# Side-chain requirements of an antibody interface with TusA

The surface of the sulfurtransferase TusA, from Pseudomonadota, covered by the binder comprised two helical stretches and their adjoining loops. One stretch offered nonpolar side chains bordered by lysines, and the other mixed charged, polar and nonpolar residues. The binder was an antibody Fv, numbered here sequentially along each chain.

Target sequence: MHVDQEVDTRGLNCPLPILKAKKALAAMQSGQLLKVVATDTGSIRDFQAFAKQTGNELVEQQTVGDEFIHILRRR

Starting design: VH: QITLKESGPTLVKPTQTLTLTCSFSGFPFVNPIVVLGWIRQPPGKALEWLALIYYNDKKSHTTSLKTRLTISKDTSKNQVVLTMTNMDPVDTATYYCARGDFPVQSDSLPFEIWGQGTTVTVSS VL: ELVLTQPPSVSAAPGQKVTISCSGSSSILEGKYISWYQQLPGTAPKLLIYDNNQRPSGIPDRFSGSKSGTSATLGITGLQTGDEADYYCGTWDNSVREFVFGGGTELTVL

The two are predicted to dock like this:
């Protein structure tokens, strides 16, 4: 899957993964894809809540080892 | 309009447990960058941050009082509750509930929305 | 231990400018963002400045903030008697998940 931007938030705890994703999405065009890489287990629920609150689409979430991948589409 | 209101006893005796409730309105507590917290101020003294809670029940407490503090929420009632055990006269203070929102560019956590505070006296 | 140090008091005449400093123990303030709070007598604190120099809506531009190295400064120009209050700096330390207020500064307008 092609993504338009990627943000690395490994080693960061709540709320930093969300804040970095929000900053990246603000600079993106509608329909573009953002990949966020995180290690905070709370990020799974946080990105679900974030997408619901902001209208950005949470396209996919994956767990790969101890890493969590969140794919969001800019509204 | 977002509002916060503290409630609880105004007088407790030494060794008793204090339970304070913050009733909030005007927002659902579901945003991962929003916290609700408790700050106290003894008469004539500085503000002291006590604890905060996230929508998902993640919590933080000031280290010096960690063993005495419990913070919890009841989202069905739009309430956040602070419990402080083993009260002492030095814990006499005004207790504030406050909402903080993490800004986009920082993790500074400014507390922009405050309740009016509730004064608690700890006396025999 | 994170400690924010402020002068205990400052004073100035109406119309003058005053500054209030906030400094951290060691290098704790480098890379952190400071907020400032005004507390009028008998009231809850009010956010004046966040992120070192940003004003929330409704805060007049005679309140300003800056940060350099391990020190932050609140500036108040065109001082009014209604500015007589206690002023606090504060910051969140995400590494230990604690918020800290400075000791506060009492501003007297003479």
């Amino acid at each position: 899957m092609h993504v338009d931007q990627e943000v690395d938030t490994r080693g960061l705890n709540c709320p930093l993964p969300i804040l970095k994703a929000k900053k990246a999405l603000a600079a993106m065009q509608s329909g573009q894809l953002l990949k966020v890489v995180a290690t905070d287990t709370g990020s799974i629920r946080d990105f679900q809540a974030f997408a619901k609150q902001t209208g950005n689409e949470l396209v996919e979430q994956q767990t790969v080892g101890d890493e969590f991948i969140h794919i969001l589409r800019r509204r | 309009q977002i509002t916060l209101k503290e409630s609880g006893p105004t007088l407790v005796k030494p060794t008793q447990t204090l339970t304070l409730t913050c009733s909030f309105s005007g927002f659902p507590f579901v945003n991962p960058i929003v916290v609700l917290g408790w700050i106290r101020q003894p008469p004539g003294k500085a503000l002291e941050w006590l604890a905060l809670i996230y929508y998902n029940d993640k919590k933080s407490h000031t280290t010096s009082l960690k063993t005495r503090l419990t913070i919890s929420k009841d989202t069905s009632k739009n309430q956040v509750v602070l419990t402080m055990t083993n009260m002492d006269p030095v814990d006499t203070a005004t207790y504030y509930c406050a909402r903080g929102d993490f800004p986009v560019q920082s993790d500074s956590l400014p507390f922009e929305i405050w309740g009016q505070g509730t004064t608690v006296t700890v006396s025999s | 231990e994170l400690v924010l140090t402020q002068p205990p008091s400052v004073s100035a005449a109406p119309g003058q400018k005053v500054t209030i400093s906030c400094s951290g123990s060691s290098s704790i303030l480098e890379g952190k963002y400071i907020s400032w709070y005004q507390q009028l007598p008998g009231t809850a604190p009010k956010l004046l400045i966040y992120d070192n120099n940003q004003r929330p809506s409704g805060i007049p531009d005679r309140f300003s903030g800056s940060k350099s190295g391990t020190s932050a400064t609140l500036g108040i120009t065109g001082l009014q008697t209604g500015d007589e209050a206690d002023y606090y700096c504060g910051t969140w330390d995400n590494s230990v998940r604690e918020f800290v207020f400075g000791g506060g500064t009492e501003l007297t307008v003479l």

The structures and the effect of each change were inferred by computation, and none was measured. Every step altered the incumbent, the best design up to that point.

## The heavy-chain CDR-H2 loop and its neighbours

The first step changed heavy-chain Tyr54 to Val, Asn56 to Ser and Phe102 to Leu, giving a predicted weaker binder than the starting design, which remained the incumbent. Tyr54 had rested against target Cys14, and Phe102 against target Pro15 and Leu19, while Asn56 had touched target Arg45 and hydrogen-bonded to Asp46. The smaller replacements may have fallen short of these partners, but the variant could not be placed reliably, and no single change could be blamed.

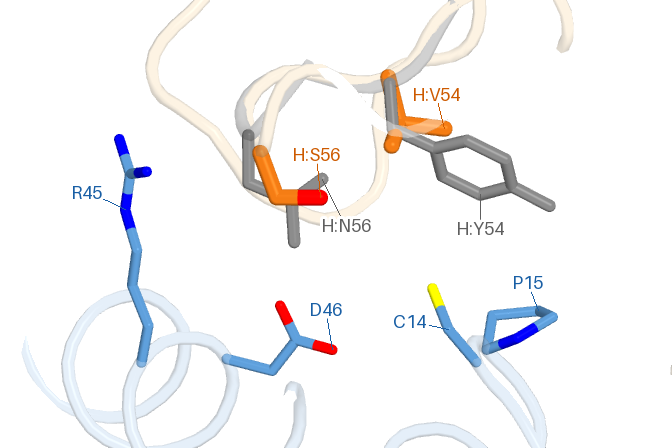
Heavy-chain Tyr54 to Val and Asn56 to Ser, overlaid on the earlier pose, with old side chains in gray, new ones in orange and target Cys14, Pro15, Arg45 and Asp46 in blue. The close-ups each come from a single predicted structure, whose polar contacts are dashed; the text goes by what most predictions agree on, which may be fewer bonds.

The heavy-chain Tyr55 to Phe variant was set against the incumbent, and its predicted binding was far superior, so it was carried forward. Tyrosine had lain against target Arg45, Asp46 and Ala49, hydrogen-bonding to the Asp46 side chain and the backbone of Arg45 and Asp46. Phenylalanine kept only the packing with Arg45 and Ala49. Nearby, heavy-chain Asn56 settled against target Gly42 and Asp46, and heavy-chain Val30 gained a backbone hydrogen bond to target Gln53. A buried hydroxyl must shed its water, and this one's bonds may not have repaid that cost.

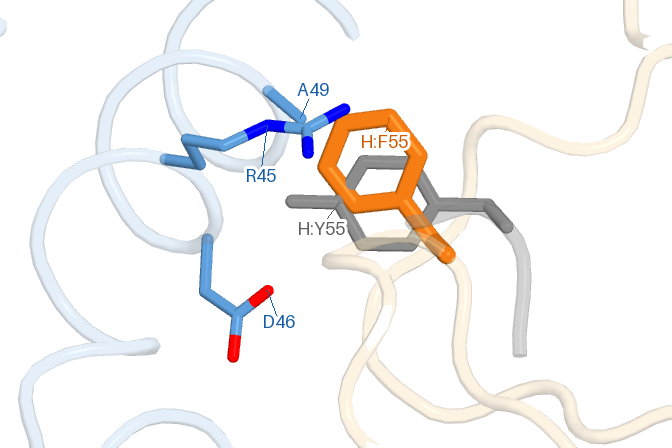
Heavy-chain Tyr55 to Phe, with target Arg45, Asp46 and Ala49.

Changing heavy-chain Asp57 to Gln and Ser106 to Val seemed to hurt predicted binding greatly. The original residues had only grazed target Arg45 and Leu19, respectively, and the variant had no dependable pose. Removing a negative charge near the arginine may have mattered, but the contacts did not explain so large a loss.

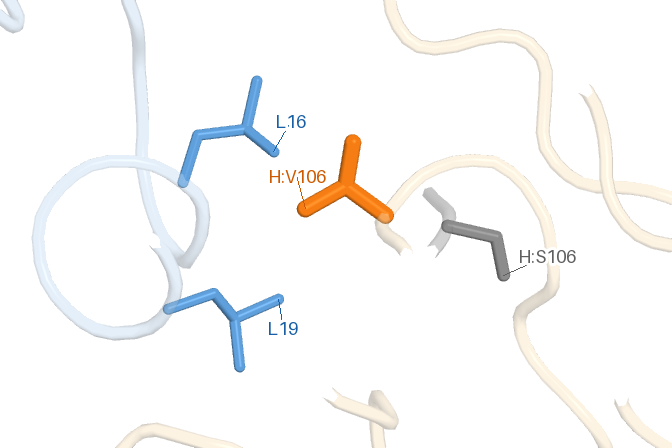
Heavy-chain Ser106 to Val, with target Leu16 and Leu19.

## CDR-H3, CDR-H1 and the light-chain edge

Carrying heavy-chain Phe102 to Gly and Pro103 to Ile, the binder was predicted to be far weaker than the incumbent. Phe102 had covered target Pro15, while Pro103 had scarcely reached target Leu19. No reliable pose emerged, but losing both an aromatic ring and proline's backbone restraint plausibly left a looser loop with less packing surface.

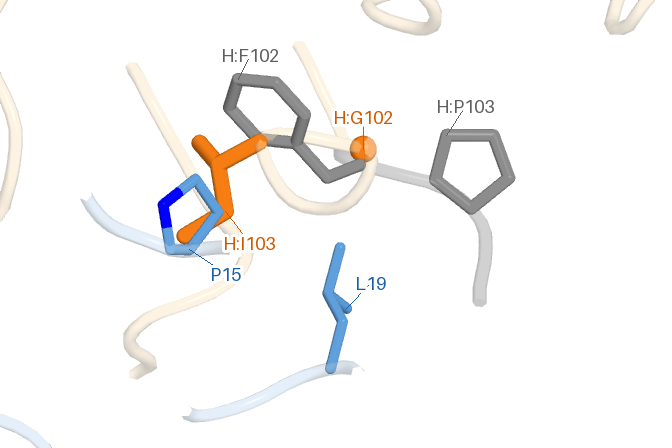
Heavy-chain Phe102 to Gly and Pro103 to Ile, overlaid on the earlier pose beside target Pro15 and Leu19.

When the heavy-chain Asn31 to Asp variant was compared with the incumbent, its computed binding was far inferior. Asn31 had only brushed target Gln53, and the variant's placement was uncertain. Since the two side chains are nearly the same shape, the added charge or the lost hydrogen-bond donor was a likelier cause than size.

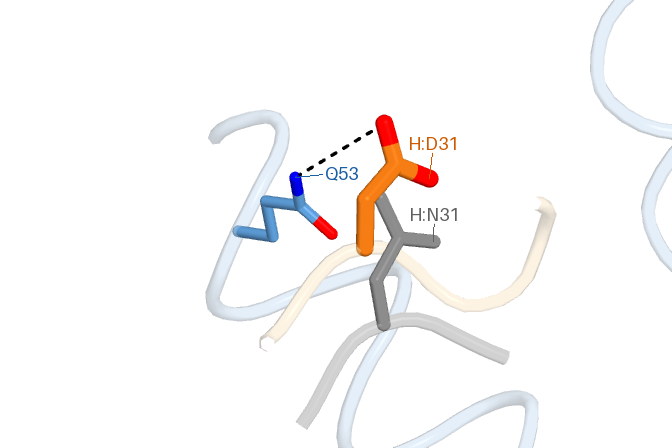
Heavy-chain Asn31 to Asp, with target Gln53.

Together, heavy-chain Val30 to Asn, heavy-chain Phe102 to Ile and light-chain Arg97 to Leu appeared to damage modelled binding severely. Val30 had made its backbone bond to target Gln53, Phe102 had met target Pro15, and Arg97 had formed a hydrogen bond with target Asn13 and a salt bridge with Asp40. With separate regions altered and no trustworthy pose, the cause remained unresolved.

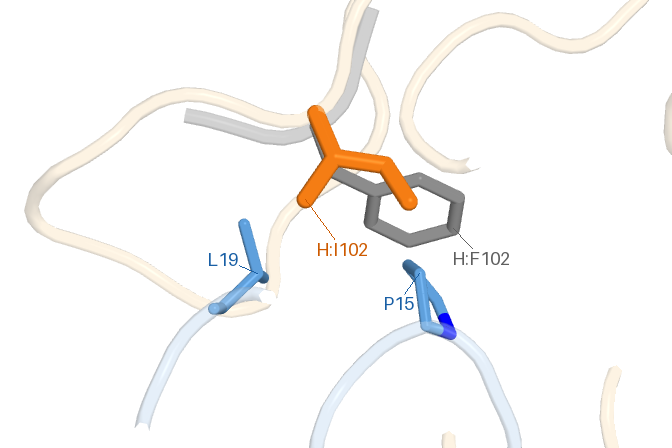
Heavy-chain Phe102 to Ile, overlaid on the earlier pose beside target Pro15 and Leu19.

With heavy-chain Ser60 to Val and Asp107 to Glu, the binder was predicted to be stronger, and it became the incumbent. Position 60 made no steady target contact in either form, and both acids at 107 lay against target Leu16. Heavy-chain Tyr54 gained a hydrogen bond to the target Cys14 backbone, while light-chain Arg97 lost its hydrogen bond and salt bridge. Glutamate's longer reach may have suited this lysine-bordered region, although its contribution was not isolated.

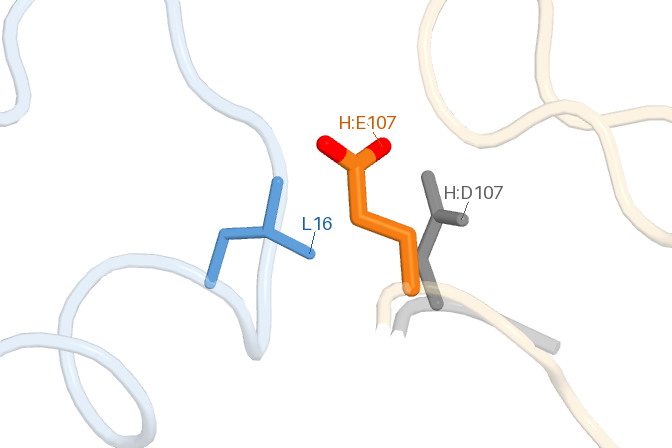
Heavy-chain Asp107 to Glu, with target Leu16.

Set against that design, the heavy-chain Pro103 to Thr variant showed superior predicted binding and was adopted. Threonine, like proline, hardly touched target Leu19. However, heavy-chain Phe102, Val104 and Tyr54 gained contacts with target Leu19, Lys23 and Pro15, respectively, while light-chain Asn94 lost its hydrogen bonds to target Asn13. Releasing the proline's restraint may have let neighbouring residues seat better.

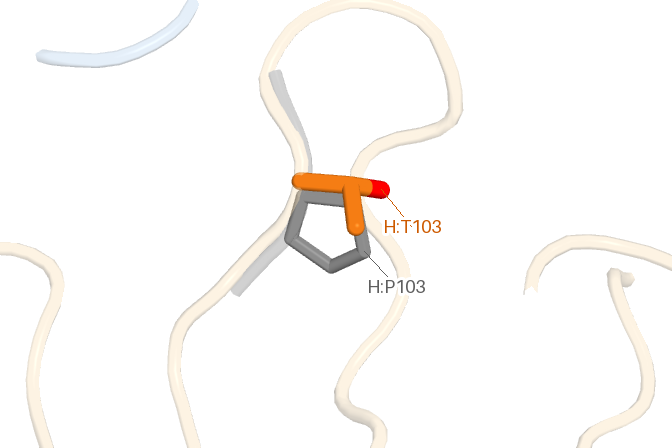
Heavy-chain Pro103 to Thr, with no target residue near enough to be drawn.

## Packing across the target helices

The pairing of heavy-chain Pro32 to Phe with Phe55 to Glu seemed to lower predicted binding sharply. Position 32 kept target Ile18 but exchanged Asp46 and Ala49 for Phe50 and Gln53. Glu55 formed a salt bridge with target Arg45 in place of the ring's packing against Arg45 and Ala49. The new charge pair apparently could not offset the lost ring, the added bulk at 32, or both.

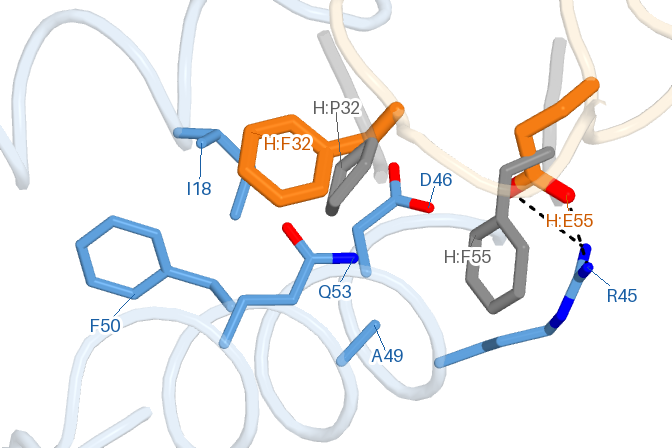
Heavy-chain Pro32 to Phe and Phe55 to Glu, with target Ile18, Arg45, Asp46, Ala49, Phe50 and Gln53.

Bearing heavy-chain Tyr54 to Ile and Gln105 to Trp, the binder was expected to be much weaker than the incumbent. Ile54 still touched target Cys14 but lost the hydrogen bond to its backbone and the contact with Pro15. Trp105 preserved a backbone hydrogen bond to target Lys23 and added packing there. The losses suggested position 54 as the cause, though the bulky tryptophan could not be excluded.

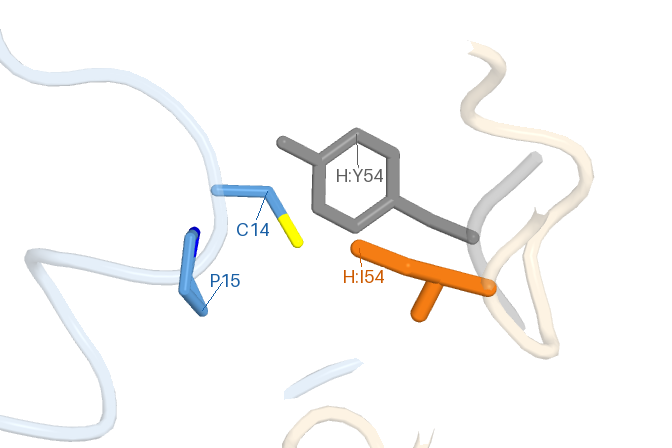
Heavy-chain Tyr54 to Ile, with target Cys14 and Pro15.

The heavy-chain Val104 to Ala variant was weighed against the incumbent, and its modelled binding was far poorer. Valine had spanned target Lys22 and Lys23, whereas alanine met Leu19 and Lys22. More distant contacts also shifted, with heavy-chain Asn56 losing its packing against target Gly42 and Asp46. Lysine has a long nonpolar stem, and valine's branches probably covered these stems in a way that one methyl group could not.

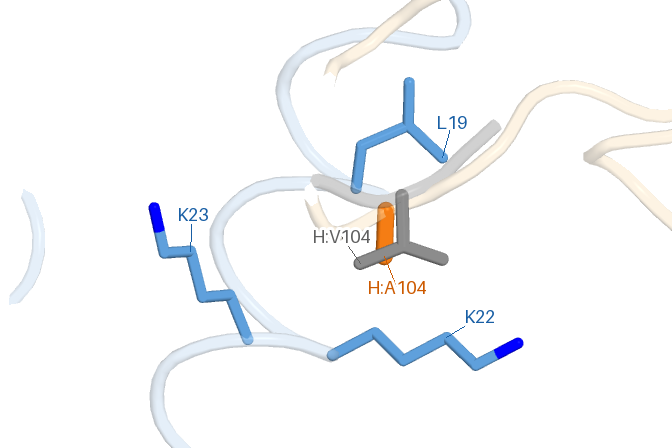
Heavy-chain Val104 to Ala, with target Leu19, Lys22 and Lys23.

Changing heavy-chain Ile33 to Leu and Phe55 to Trp appeared to do great harm to predicted binding. Position 33 extended its contacts from target Leu19 to include Pro15 and Ile18. Trp55 retained target Arg45 and Ala49 and hydrogen-bonded to Asp46, but heavy-chain Asn56 again lost its packing. As with tyrosine, a larger ring bonded to Asp46 may have displaced that neighbour, although the leucine could also have contributed.

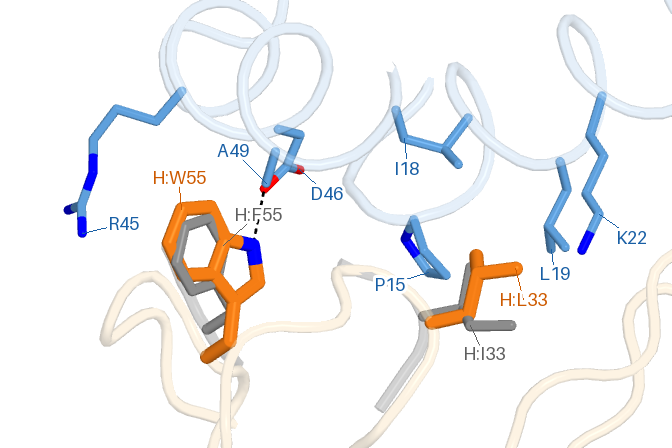
Heavy-chain Ile33 to Leu and Phe55 to Trp, with target residues including Pro15, Ile18, Leu19, Arg45, Asp46 and Ala49.

## Charged residues around the interface

Carrying heavy-chain Lys58 to Ser, heavy-chain Thr103 to Gln and light-chain Arg97 to Glu, the binder was predicted to be stronger, and all three changes were kept. Ser58 gave up lysine's salt bridge with target Asp40 and hydrogen bond to Thr41, and now only skimmed Cys14. Position 103 remained at the fringe of target Leu19. Glu97 added a hydrogen bond to target Asn13, and heavy-chain Ile33 gained contact with target Ile18. This exchange of contacts did not clearly explain the gain.

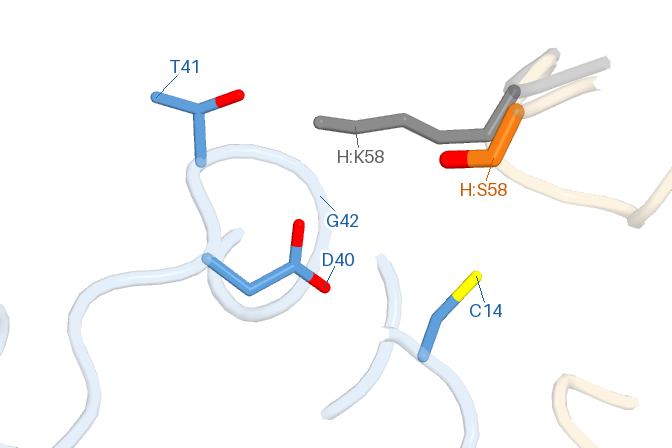
Heavy-chain Lys58 to Ser, with target Cys14, Asp40, Thr41 and Gly42.

The light-chain Glu97 to Arg reversion was set against the incumbent, and its predicted binding was about the same, so glutamate stayed. Arginine still leaned on target Asn13 but lacked the hydrogen bond. Tolerance of either charge suggested that the preceding gain had come from heavy-chain position 58, position 103 or both.

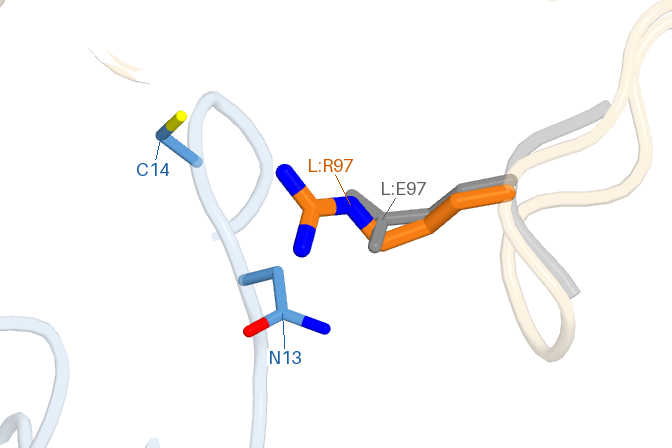
Light-chain Glu97 to Arg, with target Asn13 and Cys14.

The heavy-chain Asp57 to Tyr change seemed to hurt computed binding badly. Tyrosine packed against target Arg45, which aspartate had barely reached, and a close approach between that arginine and the like-charged heavy-chain Lys73 disappeared. These apparently favourable shifts did not account for the result. Both variants lacking Asp57 fared poorly, consistent with a role in balancing nearby positive charge or shaping the loop.

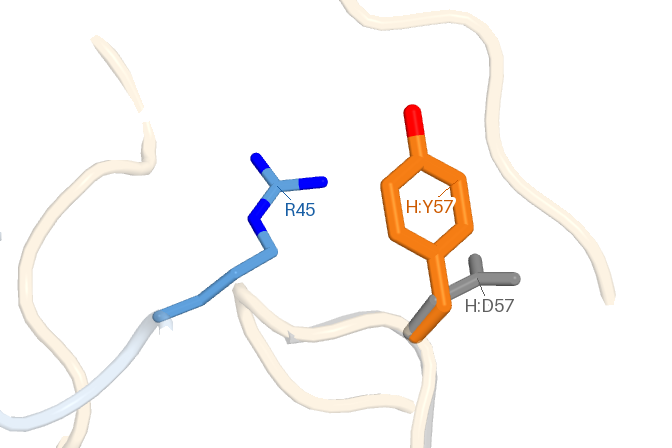
Heavy-chain Asp57 to Tyr, with target Arg45.

With heavy-chain Phe55 to Lys and Glu107 to Asp, the binder was predicted to be far weaker than the incumbent. Phe55 had rested on target Arg45 and Ala49, while Glu107 had by then come to lie along target Leu16, Leu19 and Lys23, forming salt bridges with Lys20 and Lys23. The variant could not be positioned with confidence. Repulsion between the new lysine and Arg45 was a plausible cause, as was aspartate's shorter reach.

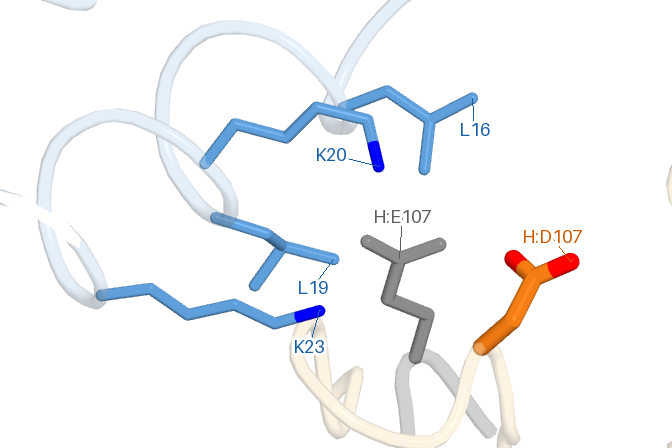
Heavy-chain Glu107 to Asp, overlaid on the earlier pose beside target Leu16, Leu19, Lys20 and Lys23.

## The interface as a whole

The best design arose at the thirteenth step. Relative to the start, it carried heavy-chain Tyr55 to Phe, Lys58 to Ser, Ser60 to Val, Pro103 to Gln and Asp107 to Glu, together with light-chain Arg97 to Glu. Its interface was modelled with confidence, and its predicted binding far exceeded that of the starting design.

Final design: VH: QITLKESGPTLVKPTQTLTLTCSFSGFPFVNPIVVLGWIRQPPGKALEWLALIYFNDSKVHTTSLKTRLTISKDTSKNQVVLTMTNMDPVDTATYYCARGDFQVQSESLPFEIWGQGTTVTVSS VL: ELVLTQPPSVSAAPGQKVTISCSGSSSILEGKYISWYQQLPGTAPKLLIYDNNQRPSGIPDRFSGSKSGTSATLGITGLQTGDEADYYCGTWDNSVEEFVFGGGTELTVL

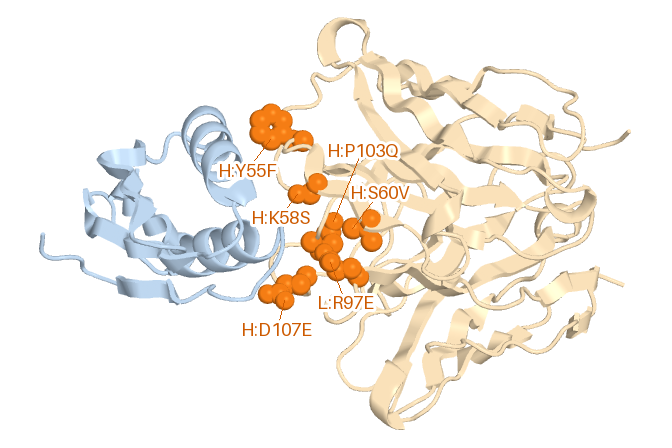
The final complex, with the target in pale blue, the binder in pale orange and side chains that differ from the start as orange spheres.

The predictions favoured an interface carried mainly by the heavy chain. The clearest evidence, from single changes, supported phenylalanine at heavy-chain position 55 against target Arg45 and Ala49, valine at 104 against target Lys22 and Lys23, asparagine at 31, aspartate at 57, and a polar residue in place of proline at 103. Combined changes gave more tentative support to heavy-chain Tyr54 at target Cys14 and Pro15, heavy-chain Asn56 at target Gly42 and Asp46, heavy-chain Phe102 over target Pro15 and Leu19, and heavy-chain Glu107 reaching target Lys20 and Lys23. Light-chain position 97 accepted either charge, and a salt bridge to target Asp40 appeared dispensable.

Within the heavy chain, the predictions disfavoured shrinking Val104, making position 31 acidic or replacing Asp57. Variants with a charged or larger residue at 55, or without the rings at 54 or 102, also fared worse. Overall, they favoured closely fitted nonpolar side chains with suitable charges nearby, and an extra hydrogen bond or salt bridge was no assurance of stronger predicted binding.